Antibody swaps against a MarR family regulator

An aspartate sits in a short acidic stretch of helix on the target, a MarR family transcriptional regulator from Thioalkalivibrio, and the starting antibody Fv surrounds it with basic side chains. All structures and effects described here come from computation, not from experiment.

Target: MPEATTQPEPLKTLPEETRLQALRLLAENPELTQRELADELGISLGATNYVLRALIDQGWVKAENFRKSHRKRAYLYLLTPAGLAEKLRVTRAFLALKQAKYRAIEQEIETLRRELREETGA

Starting Fv: VH: QVQLVQSGAEVKKPGASVKVSCKASGYTFTSHKISWVRQAPGQGLEWMGWITVKIVITNYAQKLQGRVTMTTDTSTSTAYMELRSLRSDDTAVYYCARNDLKLGYAFDLWGRGTLVTVSS VL: DIQMTQSPSSVSASVGDRVTITCRASQGDDDRFAWYQQKPGKAPKLLIYAASSLQSGVPSRFSGSGSGTDFTLTISSLQPEDFATYYCQQKYNHLYTFGGGTKVEIK

Co-folded model of the target and the binder:
Amino acid sequence: MPEATTQPEPLKTLPEETRLQALRLLAENPELTQRELADELGISLGATNYVLRALIDQGWVKAENFRKSHRKRAYLYLLTPAGLAEKLRVTRAFLALKQAKYRAIEQEIETLRRELREETGA
Amino acid sequence: QVQLVQSGAEVKKPGASVKVSCKASGYTFTSHKISWVRQAPGQGLEWMGWITVKIVITNYAQKLQGRVTMTTDTSTSTAYMELRSLRSDDTAVYYCARNDLKLGYAFDLWGRGTLVTVSS
Amino acid sequence: DIQMTQSPSSVSASVGDRVTITCRASQGDDDRFAWYQQKPGKAPKLLIYAASSLQSGVPSRFSGSGSGTDFTLTISSLQPEDFATYYCQQKYNHLYTFGGGTKVEIK
């Protein structure tokens, strides 16, 4: 029996899609905190920490310490050159997947339209 | 001027769908989230969901899952909310609002509202 | 999942009175709490964000306080233009919940 069924991931999120969206968000705003990134992604803080750690471990994101204010430390989560390349690669892959899905739906619609025309004598 | 301009009032029958538009102007549309909030006559505010504009991530209130779809068109700076399978208790004023990260995602800019009436 | 209890549901007050409105959330996430004012026929207007920060253009007689699950909006000296309905809002994780509202009426 597969052990993956016990994973506490969000129901509507795929790991590669979640990583892509995290890379896209951080490319636009590297000052996002982990909590803010979780809020933008619409997933738990724990799941966000896991995604962010994976991106850092892969060398796609680097965390740099800086001071936001006198009493507060924060990170910048910057995309590395490899991270920018990965963002592009995954973007192309998901675009292709979405296009294939769209074409499949178009075929289903045309089949239904043809069936209606045949039943009405067109 | 910084504003959200909503589409006009609608009257619908039960079982129909409604799609409300919300056009942003005077700020960078893709740099904010849009939330939708409704208010039934004489009632309080009910959050419906939000959409991130640039990357199109959505989150919907659990009560509305399966009935609501939020989309954007960045070429026209317009957000849309579609509510399907309408019931009489969906009669409400529907607001769009901008969520601002710098304000802790508080809703700092609101549309004027769109009345949707569901009646037979 | 978040339940918000806003009280009182209404208050009768005179110009110059101090008005206090409270909200209790079933779960807390500090700094993610806001207050809105709504007049009849109008959209809500943001007053307070991050529990206690005053939005630009809002008079200083409005103040917010609280942390955890208990939050308060205070109007230190009620003015004629303050007769309206007030709503609290919490953001917990990625979801929002509004309180039931407090109508502030002329005594």

Numbering runs sequentially along each chain and follows no antibody scheme. Binder residues are marked heavy or light, and all others are the target's. The aspartate is Asp39, flanked in its helix by Arg35, Glu36, Ala38, Glu40 and Leu41. Another helix supplies Gln21, Arg24, Leu25 and Glu28, while Leu32, Gly42 and Ile43 lie in loops. Each candidate is built on and compared with the incumbent, the best design so far.

1. Q: What does heavy I57G + Y105G do? Heavy Ile57 in CDR-H2 touches Gln21 and Leu41, while heavy Tyr105 in CDR-H3 lies against Glu36, Asp39 and Glu40, hydrogen bonding to the last. A: The candidate scores far below the starting design, which stays the incumbent. No reliable binding arrangement emerges. Glycine probably leaves gaps where both side chains met the target, though their shares cannot be separated.

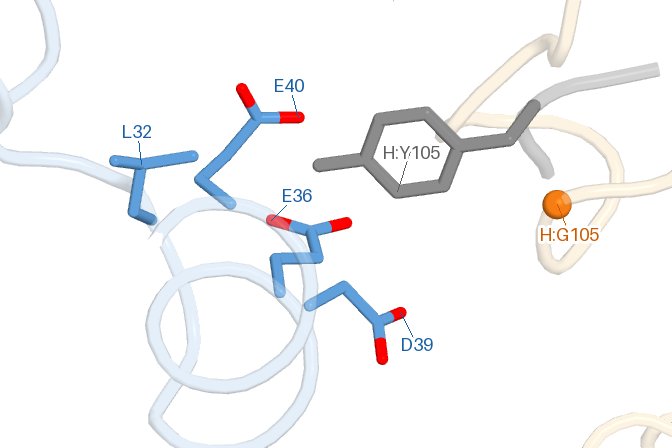
Heavy Y105G beside Glu36, Asp39 and Glu40, with the old side chain gray, the new one orange and target residues blue, as in all close-ups. In every panel, a dashed line is a polar contact in that particular model; some don't hold up in repeat predictions, and the text doesn't count them.

2. Q: How does heavy S31K + K54L fare? Heavy Ser31 in CDR-H1 has no lasting contact. Heavy Lys54 in CDR-H2 forms a salt bridge with Glu28 and a backbone hydrogen bond to Arg24. A: The pair is predicted to stabilize the complex and is carried forward. Heavy Leu54 keeps the backbone bond and rests against Arg24, Leu25 and Glu28, while heavy Lys31 reaches Glu28. Heavy Thr52 gains a hydrogen bond to the Glu40 backbone, and heavy Ile55 takes over Leu41 as heavy Ile57 loses its contacts. Added nonpolar contact may outweigh the lost salt bridge, but neither swap is tested alone.

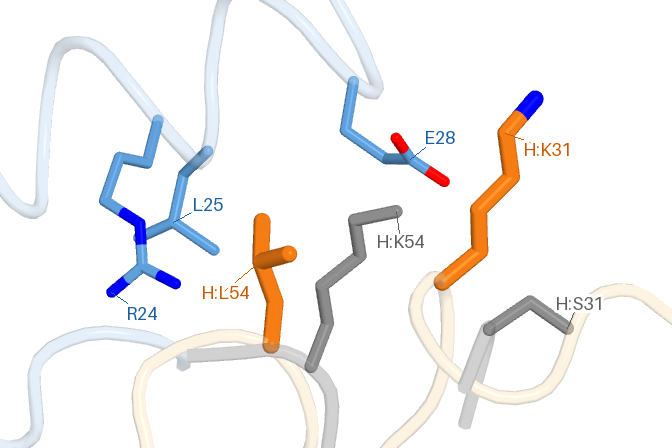
Heavy K54L and S31K with Arg24, Leu25 and Glu28.

3. Q: What about the charge reversal heavy K33E? Heavy Lys33 in CDR-H1 hydrogen bonds to the Asp39 backbone and touches Glu40. A: The prediction is about level, and the incumbent stays. Heavy Glu33 still touches Glu40, despite their like charges, and heavy Leu101 now does too. The contacts of heavy Trp50 with Gly42 and heavy Thr52 with the Glu40 backbone lapse. The contacts do not explain why this costs so little.

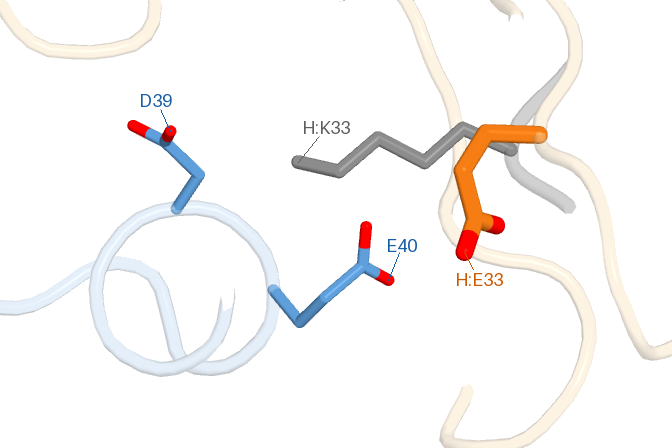
Heavy K33E near Asp39 and Glu40.

4. Q: What follows from heavy T30A + Y105F? Heavy Thr30 in CDR-H1 hydrogen bonds to Glu28. Heavy Tyr105 lies against Asp39 and Glu40, hydrogen bonding to Glu40 and the Glu36 backbone. A: This candidate comes out far behind in the prediction and is dropped. It has no dependable placement on the target. Each swap removes a hydroxyl from a hydrogen-bonding residue, so either could be responsible.

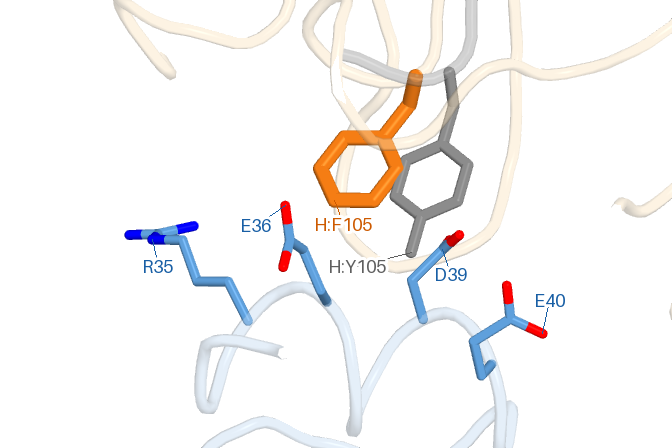
Heavy Y105F with Arg35, Glu36, Asp39 and Glu40.

5. Q: Where does heavy T30Q + I55L land? Heavy Thr30 bonds to Glu28, and heavy Ile55 in CDR-H2 contacts Gln21, Arg24, Leu25 and Leu41. A: It scores below the incumbent and is set aside. Heavy Gln30 finds no steady partner, heavy Leu55 misses Leu41, and heavy Leu54 slips off Leu25 and Glu28. A new salt bridge from heavy Lys31 to Glu28 apparently cannot make up for the looser fit.

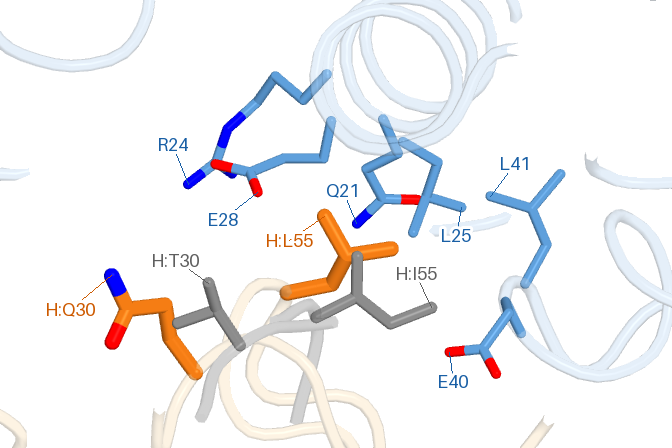
Heavy I55L and T30Q among Gln21, Arg24, Leu25, Glu28 and Leu41.

6. Q: What is the effect of heavy W50R? The ring of heavy Trp50 in CDR-H2 lies over Gly42. A: The swap is predicted to destabilize the complex and is not kept. Heavy Arg50 and heavy Lys33 both form salt bridges with Asp39, while light Arg32 loses its own. The extra charge probably competes for an aspartate that is already well served, and it sacrifices a flat ring suited to the exposed backbone of a glycine.

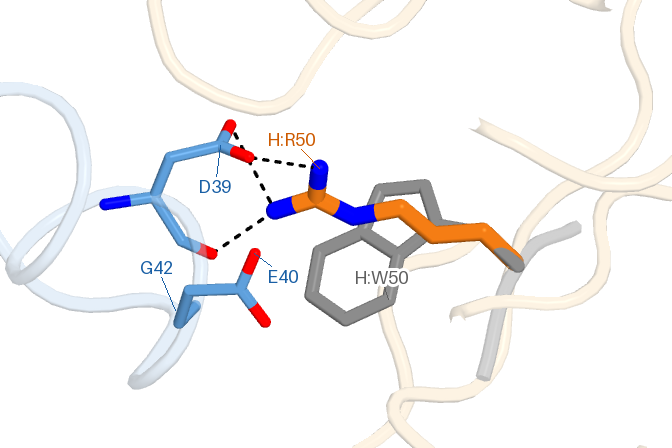
Heavy W50R with Asp39, Glu40 and Gly42.

7. Q: How does heavy T28S + Y105F compare? Heavy Thr28 in CDR-H1 only grazes Glu28, and heavy Tyr105 has its hydrogen bonds to Glu40 and the Glu36 backbone. A: The pair falls far behind in the prediction, with no trustworthy model of the complex, and the incumbent stands. Heavy Y105F is common to this candidate and candidate 4, and its partner here is a mild swap at the rim. That points to the tyrosine hydroxyl, without isolating it.

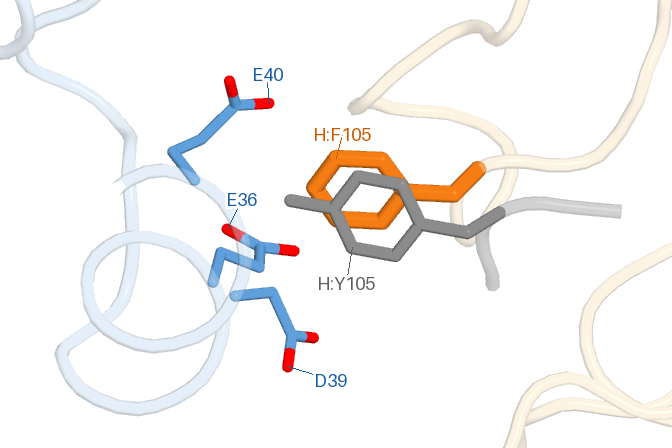
Heavy Y105F beside Glu36, Asp39 and Glu40.

8. Q: What does heavy L101R bring? Heavy Leu101 in CDR-H3 touches Glu36. A: It scores above the incumbent and replaces it. Heavy Arg101 lies along Leu32 and Glu36 and forms a salt bridge with the latter. The likely gain is a polar partner for the carboxylate, which leucine cannot provide.

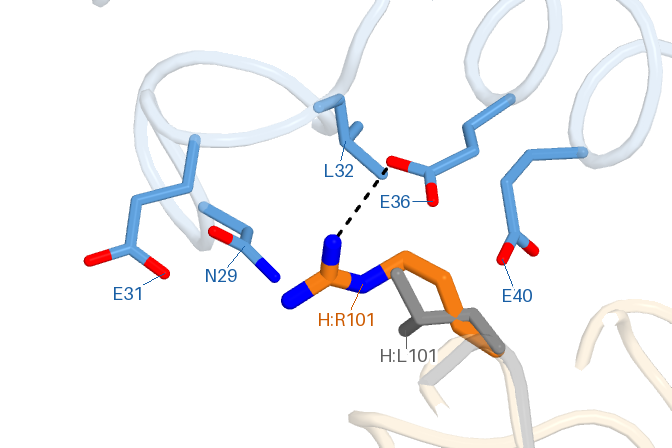
Heavy L101R near Leu32, Glu36 and Glu40.

9. Q: What happens with heavy K31E + L54N? Heavy Lys31 touches Glu28, and heavy Leu54 meets Leu25 and Glu28 while its backbone bonds to Arg24. A: The candidate comes out behind in the prediction and is discarded. Heavy Asn54 keeps the backbone bond and hydrogen bonds to Glu28 but leaves Leu25, and heavy Glu31 puts negative charge near Glu28. Repulsion, lost nonpolar contact or both could account for the drop.

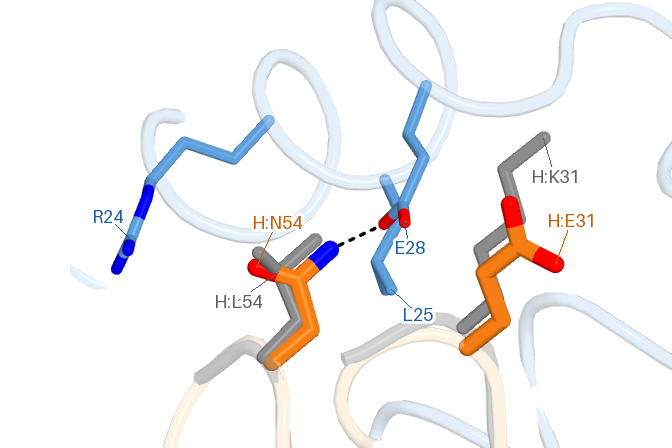
Heavy L54N and K31E with Arg24, Leu25 and Glu28.

10. Q: What does heavy R101N change? Heavy Arg101 touches Leu32 and pairs with Glu36. A: The two designs score about the same, so arginine stays. Heavy Asn101 touches and hydrogen bonds to Glu36, and heavy Thr30 gains a bond to Glu28. Taken with the leucine result, this suggests that a hydrogen-bond donor matters more here than a full positive charge.

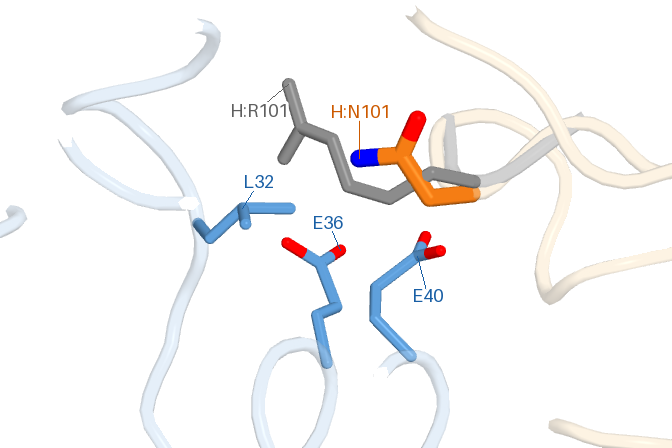
Heavy R101N with Leu32, Glu36 and Glu40, the old binder laid onto the new pose.

11. Q: How does light D31N do? Light Asp31 in CDR-L1 forms a salt bridge with Arg35. A: The prediction hardly moves, and the incumbent remains. Light Asn31 makes no lasting contact. The bridge seems to be worth little, as is common for charge pairs exposed to water.

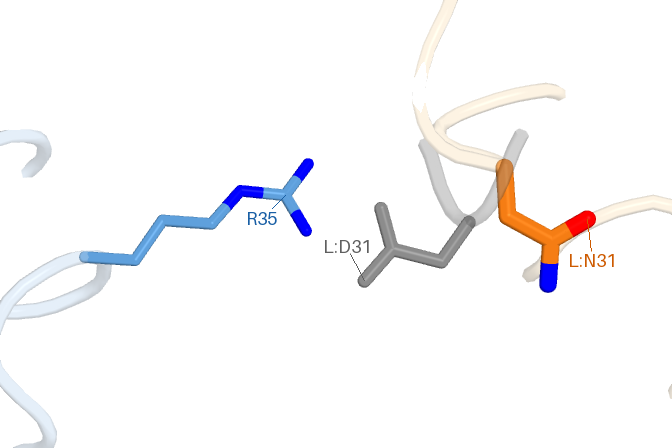
Light D31N near Arg35.

12. Q: What comes of heavy I55L + light R32F? Heavy Ile55 contacts Gln21, Arg24, Leu25 and Leu41. Light Arg32 in CDR-L1 forms a salt bridge with Asp39 but also lies against the like-charged Arg35. A: Together they are predicted to destabilize the complex, and neither is kept. Light Phe32 has no steady contact, and light Asp31 now sits near the like-charged Asp39. As in candidate 5, heavy Leu55 misses Leu41, heavy Leu54 leaves Leu25 and heavy Thr52 loses its backbone bond. The repeated pattern suggests that leucine fits less well, though the lost salt bridge may also count.

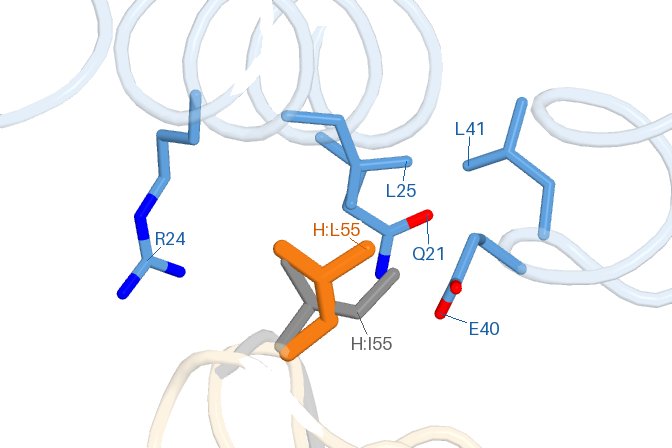
Heavy I55L among Gln21, Arg24, Leu25 and Leu41.

13. Q: What is the result of heavy Y105E? Heavy Tyr105 lies across Glu36, Asp39 and Glu40, with hydrogen bonds to Glu40 and the Glu36 backbone. A: This single swap scores far below the incumbent and is rejected. Heavy Glu105 makes none of those contacts and brings negative charge close to Asp39 and Glu40. Repulsion probably adds to the loss of the ring and hydroxyl, a combination that glycine and phenylalanine also lack.

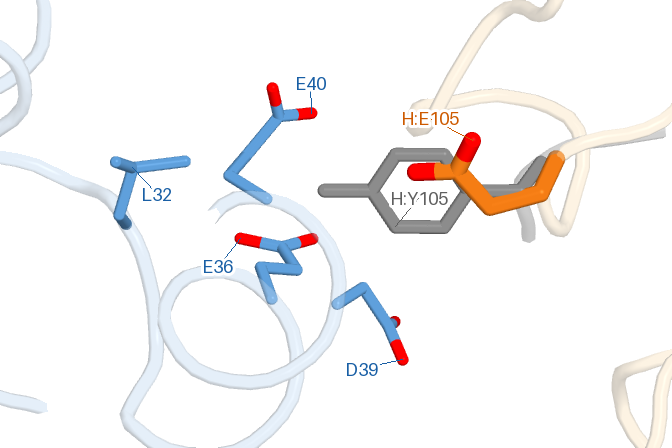
Heavy Y105E with Leu32, Glu36, Asp39 and Glu40.

14. Q: What do we get from heavy V56G + light L95R? Neither heavy Val56 in CDR-H2 nor light Leu95 in CDR-L3 has a steady contact with the target. A: The pair comes out ahead in the prediction and becomes the incumbent. The new residues have no steady contacts either. Light His94 gains Ala38, while heavy Ile55 leaves Leu41 and light Arg32 no longer rests against Arg35. The contacts offer no clear explanation, although either swap might act through loop shape.

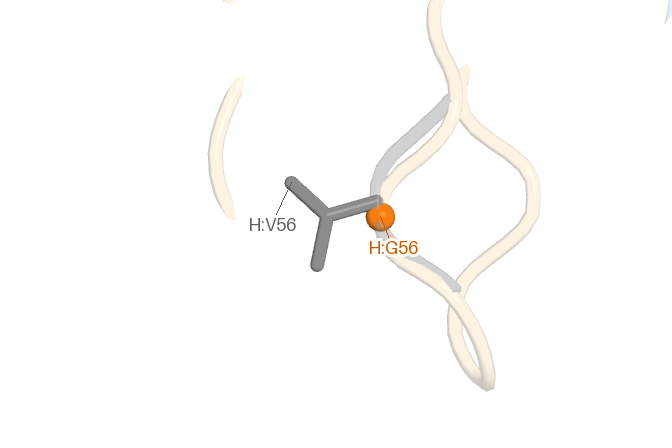
Heavy V56G, with no target residue close enough to be drawn.

15. Q: How does heavy K33H + I55V turn out? Heavy Lys33 bonds to the Asp39 backbone and touches Glu40, and heavy Ile55 meets Gln21 and Leu25. A: The swaps are predicted to destabilize the complex greatly and are dropped. Heavy His33 hydrogen bonds to Glu40 instead, and heavy Val55 touches Gln21, Arg24 and Leu25. Heavy Trp50 loses Gly42, heavy Thr52 its backbone bond and light His94 Ala38. Similar heavy-chain losses cost little in candidate 3, so the size of this drop is unexplained.

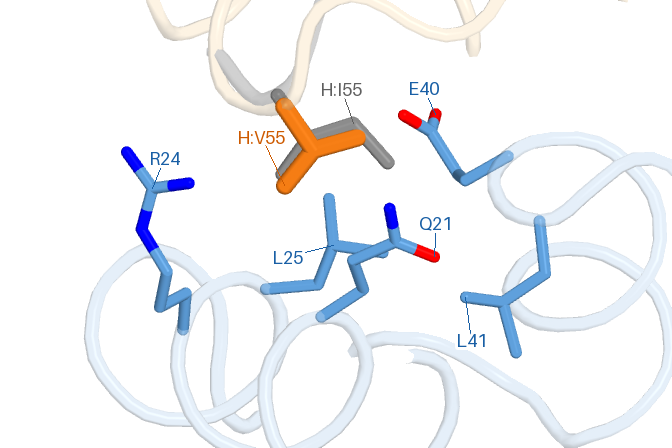
Heavy I55V with Gln21, Arg24, Leu25 and Leu41.

16. Q: What about heavy T52Y + light R32Y? Heavy Thr52 in CDR-H2 touches Glu40 and bonds to its backbone, while light Arg32 pairs with Asp39 close to Arg35. A: The candidate scores far below the incumbent, which stays. No convincing complex is modelled. Tyrosine may be too bulky for the threonine's place, and the light-chain swap removes a charge partner for Asp39, so the cause could lie on either chain.

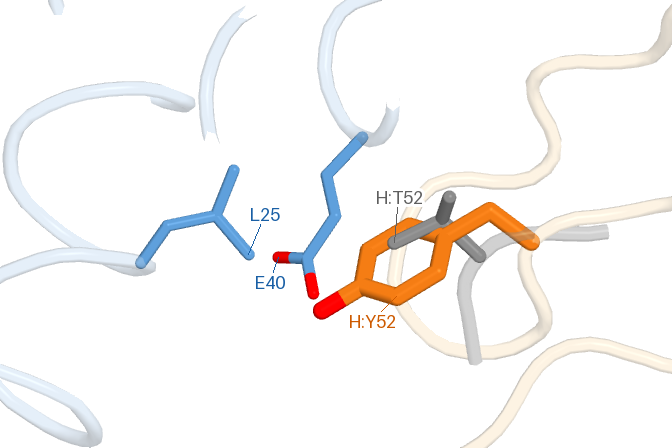
Heavy T52Y near Leu25 and Glu40.

17. Q: What does heavy K31Y do? Heavy Lys31 rests against Glu28. A: The prediction is essentially a tie, and lysine stays. Heavy Tyr31 touches and hydrogen bonds to Glu28, while heavy Leu54 loses side-chain contact with Arg24 and light His94 leaves Ala38. Gains and losses may cancel, and a positive charge seems optional here.

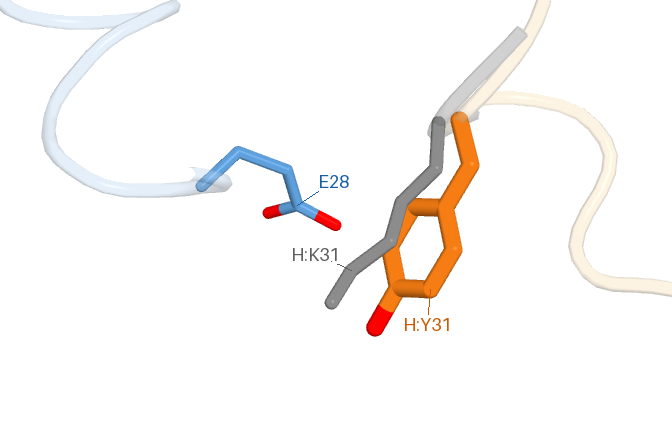
Heavy K31Y beside Glu28.

The overall best is candidate 14, which carries heavy S31K + K54L + V56G + L101R and light L95R. It comes out far ahead of the starting design in the prediction, with a confidently modelled interface.

Final Fv: VH: QVQLVQSGAEVKKPGASVKVSCKASGYTFTKHKISWVRQAPGQGLEWMGWITVLIGITNYAQKLQGRVTMTTDTSTSTAYMELRSLRSDDTAVYYCARNDRKLGYAFDLWGRGTLVTVSS VL: DIQMTQSPSSVSASVGDRVTITCRASQGDDDRFAWYQQKPGKAPKLLIYAASSLQSGVPSRFSGSGSGTDFTLTISSLQPEDFATYYCQQKYNHRYTFGGGTKVEIK

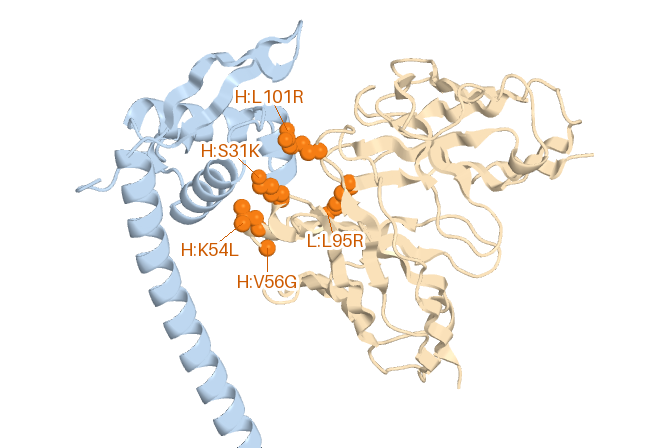
The whole final complex, with the target pale blue, the binder pale orange and the side chains that differ from the start as orange spheres.

What does this target want? The predictions most clearly favor tyrosine at heavy 105, laying a ring and a hydroxyl against Glu36, Asp39 and Glu40. They also favor tryptophan at heavy 50 over Gly42, and a hydrogen-bond donor such as arginine or asparagine at heavy 101 for Glu36. Paired swaps give weaker support to leucine at heavy 54 and isoleucine at heavy 55 around Leu25, a small threonine at heavy 52 by Glu40, and light Arg32, which shares Asp39 with light Lys91. Heavy Gly56 and light Arg95 are favored together, for unclear reasons.

There is more freedom at heavy 31, where lysine or tyrosine serves, at heavy 33, which tolerates glutamate, and at light 31, whose salt bridge appears dispensable. The predictions count against replacing heavy Tyr105, above all with an acid facing the acidic helix, and against trading heavy Trp50 for yet another positive charge at Asp39.